# A minibinder against a Lysobacter N-acetyltransferase

The target was an N-acetyltransferase from Lysobacter.

Target sequence: MSRSPNQSKKPLLAAERRPLALKLRMRMQSASLMWDDDNNAPGARIAMPAPVLIHVAPVTPTLAPGVRAVEVAPAQSAYVGNTAFNLLDAESDANSEAMAILVNGRVIGFYRLDFGPRSVIGRELGTPHIGVRAFCIDHRHQGRGHGSRAAAAMAEDVRRRHPDQRLMVLAVHARNRVGIAAYQRAGFVHNGQYMSGGRAGPQLVMFRYLPAQR

Starting minibinder: PKISEEDLEIFVDRLFALIIVEIIFNDGDDDEDIEELKEEIKEFFKKLEKRLKKLASKRIMRKIKRQIKEIDKFLDKKADKRRRRRRRRRRR

Predicted complex (target, then binder):
Amino acid sequence: MSRSPNQSKKPLLAAERRPLALKLRMRMQSASLMWDDDNNAPGARIAMPAPVLIHVAPVTPTLAPGVRAVEVAPAQSAYVGNTAFNLLDAESDANSEAMAILVNGRVIGFYRLDFGPRSVIGRELGTPHIGVRAFCIDHRHQGRGHGSRAAAAMAEDVRRRHPDQRLMVLAVHARNRVGIAAYQRAGFVHNGQYMSGGRAGPQLVMFRYLPAQR
Amino acid sequence: PKISEEDLEIFVDRLFALIIVEIIFNDGDDDEDIEELKEEIKEFFKKLEKRLKKLASKRIMRKIKRQIKEIDKFLDKKADKRRRRRRRRRRR
């Protein structure tokens, strides 16, 4: 899969400009309402079943065969591409780290961390941010809540291994409602910013804040 | 009908993330009073803490207090960035 560099440099803009104070008052007011009516984001309210142990780890020579064997559904290949290609591409990019997603010791998925200062959205943010790209779960393991567990494990891994990062950033196709919900269950949010996704349509930009640890 | 501690922590994390993202992505040079805005945020979180007092563990309450301090830092950075931007325009 290729990503058009020109498309990642020009995200779709939100609607009107508004003063910061107005935007923050709207968010605080909305949070009060959402807390009392806890719902347009279904994922956060559901306790996860115990005993599935999921974690993420950098791809090693031991894990690489499992990563190359990950199969995405044909409908998703336009969004994420081939994992063997993405692994090879990550190995050649100093700003990239290939990551395996494991359930009970078995590789079920893949993603890339992107440390470029303009990663994902094509601009600097005035605070350290880390991109997430090419996130996928093998189609034979989908539908079991692993997406949200993986997204949570990603955030914990970044908090632990990259403690200077303040924000995780990713783009998800607007039509991928299951993926959006999984990210929301894992604490990702959006402020309504979109990017062009080319023929696949617009991508919603999502964020996870990582508090300073001191 | 009880909210789990995990669900409550995710709600708190999302709220702080939304606030921080709005601060970061606001590129405007509006002439608003950042110190007044800090006080509004403090008042909001005092009210939120009262509502959470019976529900949230001590760990979550400490997290909230820490995160409020982070919001202040982001607002200070925003104010400083706006002052630098205004100085550059005046030099021209």

All structures and effects described here came from computation, and none was measured experimentally.

## Helix 1 and the target's strands

The first variant was L8→E + F25→W + E32→I. Binder L8 had grazed target W35, F25 had packed against target I121, R123, L125 and F207, and E32 had hydrogen-bonded to the backbone of target L20 and A21. Predicted affinity was essentially unchanged, and the starting design remained the current lead. The tryptophan additionally reached target L12 and Q193, while the isoleucine gave up the hydrogen bonds, so gains and losses may have cancelled.

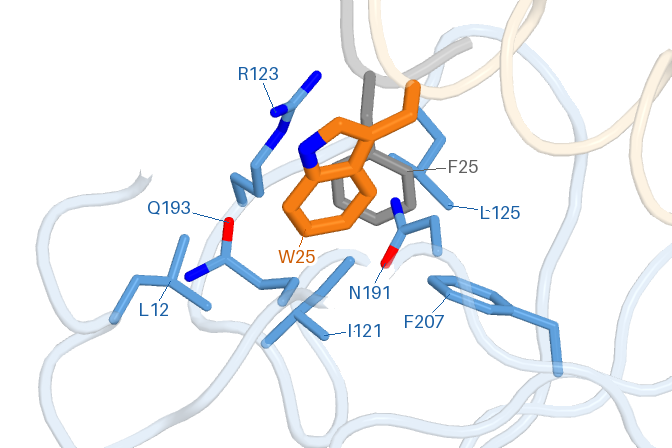
Binder F25→W near target R123, L125 and F207, with the old side chain gray, the new one orange and target residues blue. The close-ups each come from a single predicted structure, whose polar contacts are dashed; only those that persist from model to model count as bonds in the text.

In A17→T + L52→V, the original alanine on helix 1 had touched target V189, and the leucine on helix 2 had touched target W35. This variant outperformed the starting design in silico and became the current lead. The valine kept its contact, while the threonine spread onto target F207, R208 and Y209 and hydrogen-bonded to the Y209 backbone. Offering both a methyl and a hydroxyl, threonine plausibly suited this exposed strand, although it was not tested alone.

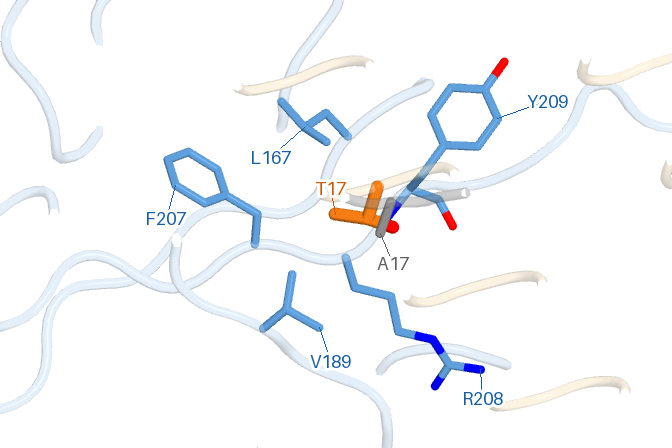
Binder A17→T beside target V189, F207, R208 and Y209.

Next came L15→I + R66→W, at residues that had contacted target A31 and R214, respectively. Predicted affinity was higher, and both mutations were carried forward. The isoleucine stayed on A31, and the tryptophan, on helix 3, lay against target Y209 and P211. Pairing an indole with these rings, or removing a positive charge near R214, may have helped.

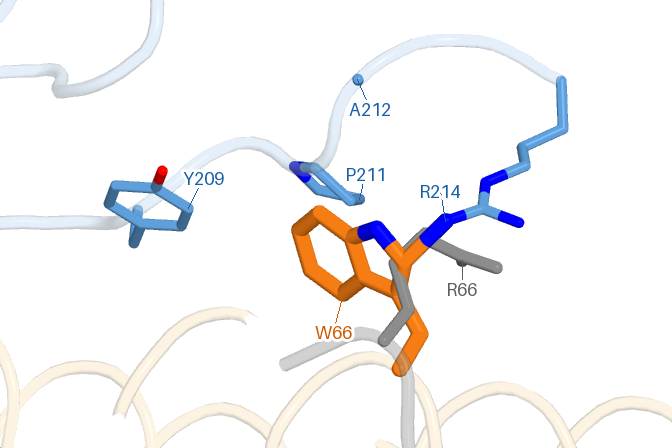
Binder R66→W with target Y209, P211 and R214.

V21→A + F25→L shrank two helix 1 residues: the valine had met target N191 and F207, and the phenylalanine a patch spanning target I121, R123, L125, Q193 and F207. The pair underperformed the current lead in silico. The alanine retained only F207, and the leucine only Q193 and F207. Trimming both together may have left too little packing around that ring.

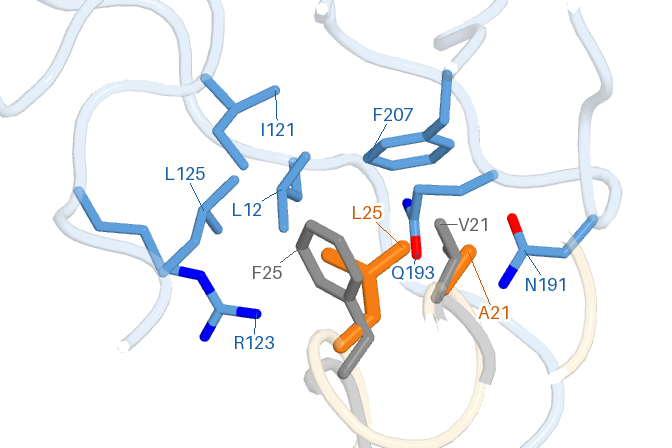
Binder V21→A and F25→L near target L125, N191 and F207.

## The face toward target L20 to A31

E32→I + F74→W altered the loop glutamate bonded to the backbone of target L20 and A21, and a helix 3 ring resting on target T127 and Y209. Predicted affinity was lower. The binder shifted, the isoleucine touched only L20, and the tryptophan found no stable partner. Because E32→I had been tolerated in the first variant, the oversized ring was the likelier cause.

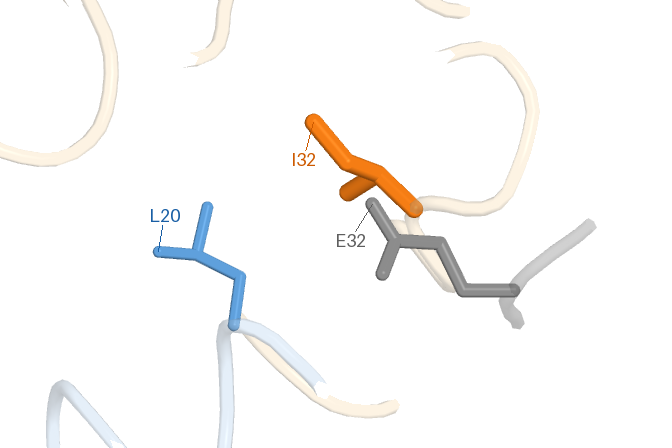
Binder E32→I beside target L20, with the old binder superimposed on the new pose.

I15→V + E22→R changed the binder's contact with target A31 and a glutamate that had formed salt bridges with target K23 and R27. In silico, the variant underperformed. The binder moved, the shorter valine lost A31, and the arginine placed positive charge near K23. Repulsion in place of attraction probably contributed, as may the lost packing.

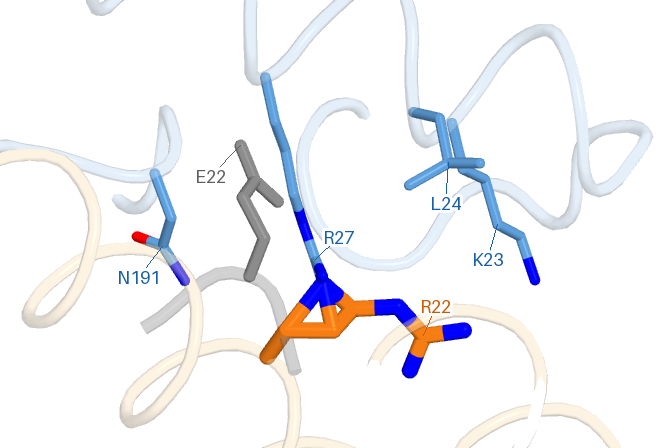
Binder E22→R facing target K23, L24 and R27.

In I19→W + L48→I, the outgoing residues had packed on target L24 and W35, respectively. The result was a far lower predicted affinity. The isoleucine still met W35, and the tryptophan extended to target R27 and M28, but salt bridges to target R17 and R123 disappeared elsewhere. The bulky indole may have disturbed the fit between the helices despite touching more.

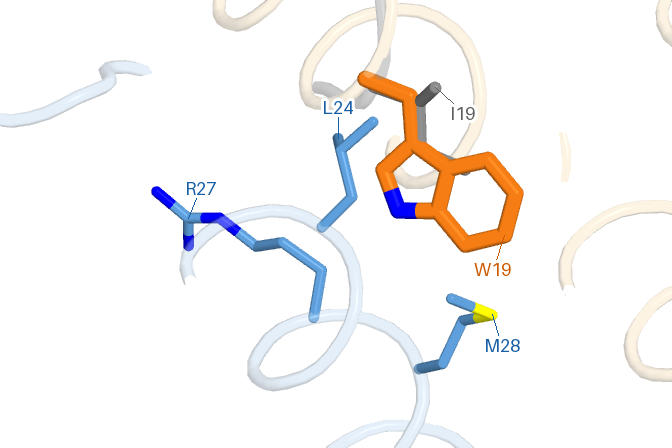
Binder I19→W against target L24, R27 and M28.

## Around target V189 and W35

R14→S + V21→F + I24→V replaced binder residues that had touched target G187 and V189, N191 and F207, and L125, respectively. The combination underperformed in silico. The serine scarcely reached V189, the phenylalanine gained no new partner, and the valine added target T127. Binder T17 also lost its backbone hydrogen bond, suggesting that helix 1 sat less well along the strand.

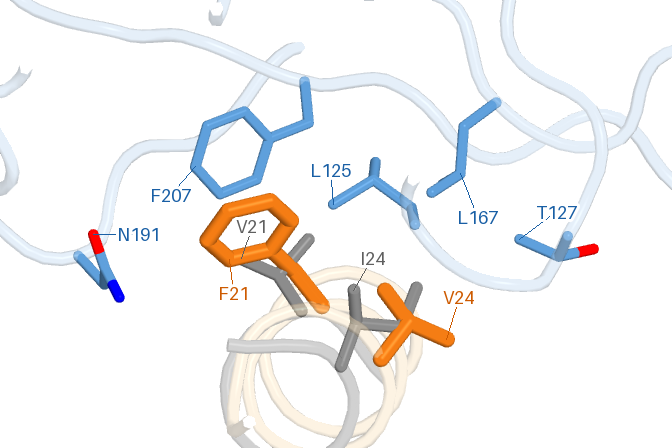
Binder I24→V and V21→F near target L125, T127, N191 and F207.

R14→Y + I19→F + I41→T followed. The arginine had covered target G187 and V189, and the isoleucines had met target L24 and M28, respectively. Predicted affinity came out lower. The tyrosine added target M34 and F188, and the phenylalanine R27 and M28, while the threonine only brushed L24 and M28. An aromatic at position 19 again seemed a poor fit, though weaker packing at 41 could also have been responsible.

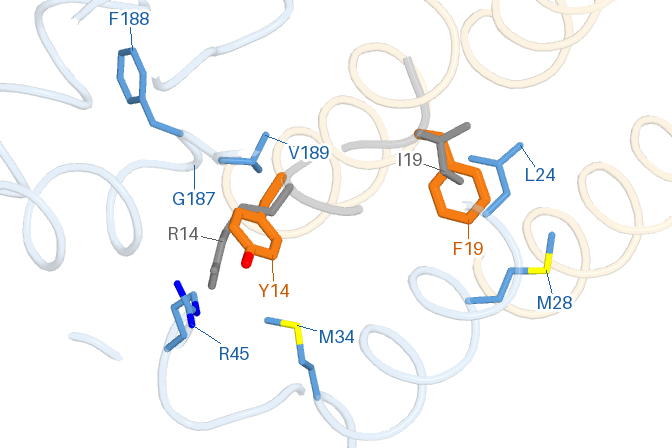
Binder R14→Y and I19→F with target L24, M28, G187 and V189.

In E6→T + L48→F + K77→G, the glutamate had lacked a stable contact, the leucine had packed on target W35, and the lysine had grazed target G126. The current lead outperformed this variant in silico. None of the new residues engaged the target consistently. Losing the W35 contact may have mattered, and glycine may have loosened helix 3.

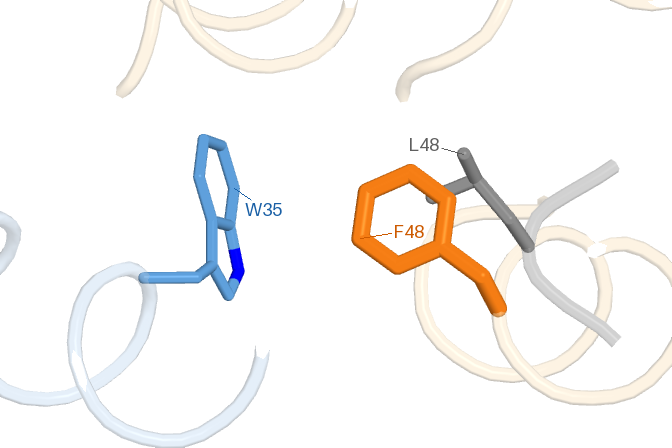
Binder L48→F near target W35.

R14→M + F44→I exchanged the arginine over target G187 and V189, and a helix 2 ring on target M28 and A31. This pair had lower predicted affinity. The binder shifted, with the methionine keeping only V189 and the isoleucine only M28. Reduced coverage at either site might explain the result.

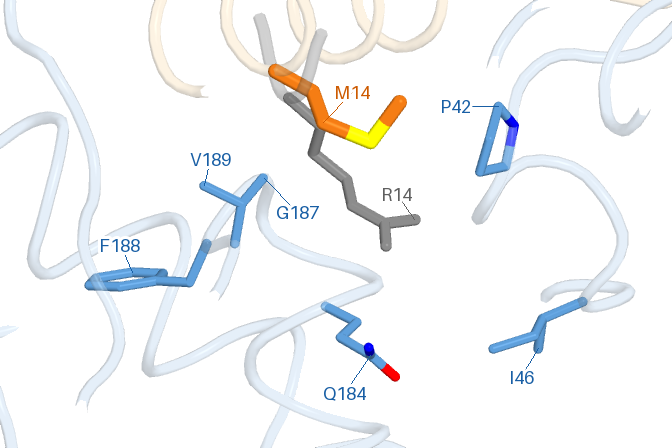
Binder R14→M near target G187 and V189.

## The rim near target Y209 and W35

F16→E + F25→L + R51→K involved rings that had contacted target Y209 and the patch around F207, plus an arginine that had bonded to the backbone of target W35 and formed a salt bridge with D36. Predicted affinity was higher, making this the current lead. The three new residues touched only Y209, F207 and W35, respectively. Elsewhere, binder N26 gained a hydrogen bond to target K23, and binder I24 reached target T127. These contacts did not clearly explain the gain, but F25→L was evidently acceptable here, where V21 was retained.

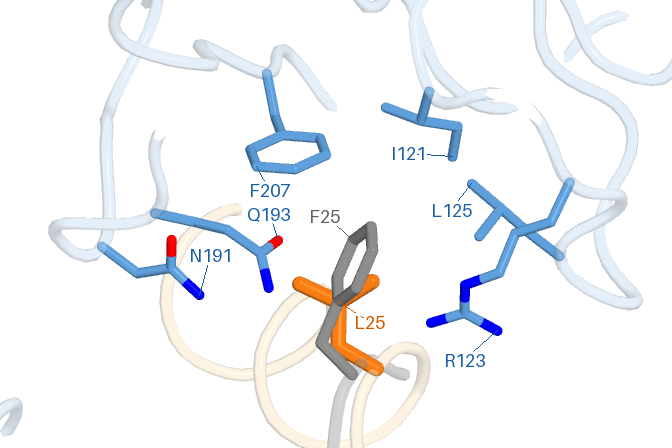
Binder F25→L near target R123, L125 and F207.

R14→K + L55→R changed binder residues lying on target G187 and V189, and on W35, respectively. The variant performed about equally in silico and was not adopted. The lysine preserved both contacts and hydrogen-bonded to the backbone of target Q184, whereas the new arginine lost W35. A long, basic side chain appeared sufficient at position 14.

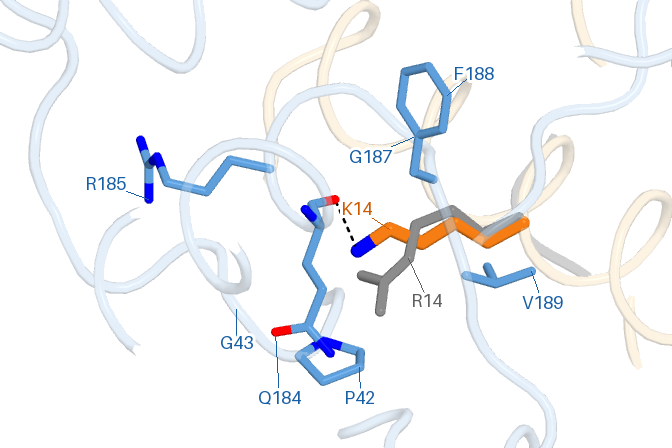
Binder R14→K beside target Q184, G187 and V189.

In I15→E + E40→S + E70→Q, the isoleucine had packed on target A31, E40 had paired with target R25, and E70 had hydrogen-bonded to target Y209. Predicted affinity was far lower. No reliable binding arrangement emerged, so new contacts could not be assigned. Placing a charge in a nonpolar contact while removing a salt bridge was a plausible cause.

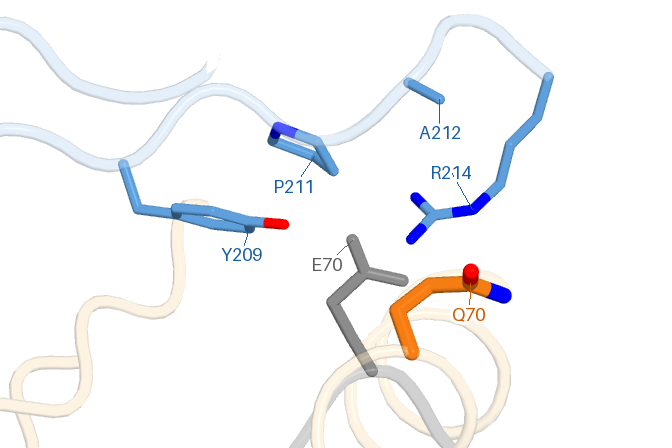
Binder E70→Q near target Y209 and P211, with the variant superimposed on the earlier design's pose.

E16→Q + T17→S + L18→I altered consecutive binder residues that had touched target Y209, the V189 and F207–Y209 surface, and V189, respectively. It underperformed the current lead in silico. The glutamine kept Y209, and the isoleucine added target R27 and N191. The serine preserved the backbone hydrogen bond but lost packing on F207–Y209, suggesting that threonine's methyl group mattered.

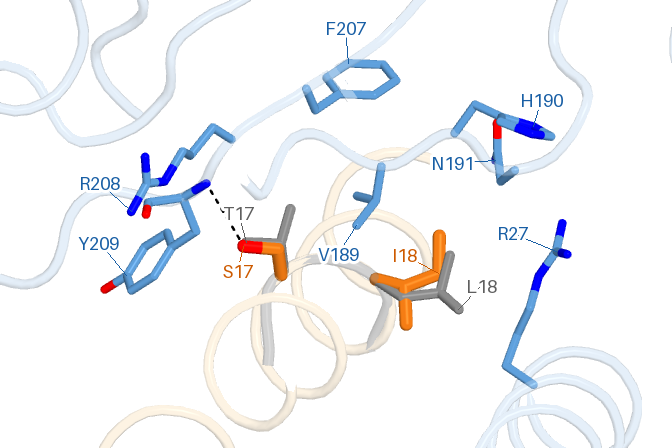
Binder T17→S and L18→I with target R27, V189, F207 and Y209.

## The interface as a whole

The best design combined L15→I + F16→E + A17→T + F25→L + R51→K + L52→V + R66→W. Its predicted affinity was far higher than the starting design's, and its interface was modelled with confidence.

Final minibinder: PKISEEDLEIFVDRIETLIIVEIILNDGDDDEDIEELKEEIKEFFKKLEKKVKKLASKRIMRKIKWQIKEIDKFLDKKADKRRRRRRRRRRR

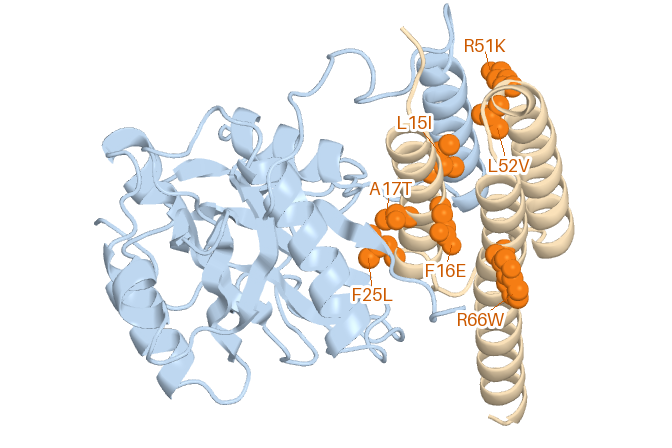
The final complex, with the target pale blue, the binder pale orange and side chains differing from the start as orange spheres.

The predictions favored a binder whose helix 1 bridged the target's helical face and its strands, though mutations were always tested in groups. On the strand side, they favored binder T17 for packing and backbone bonding at target Y209, a medium-sized V21 on target F207, and arginine or lysine at 14 over target G187 and V189. Helix 3 supported this region with W66, E70 and F74.

On the helical face, they favored aliphatic binder I15 and I19 against target A31 and L24, binder I41 and F44 on target M28, and nonpolar packing around target W35. Acidic binder E22 and E40 complemented target R27 and R25. Changes to avoid, on these predictions, included aromatics at binder positions 19 and 21, charge at 15, positive charge at 22 and a larger ring at 74. Side chains that simply touched more of the target did not reliably raise predicted affinity.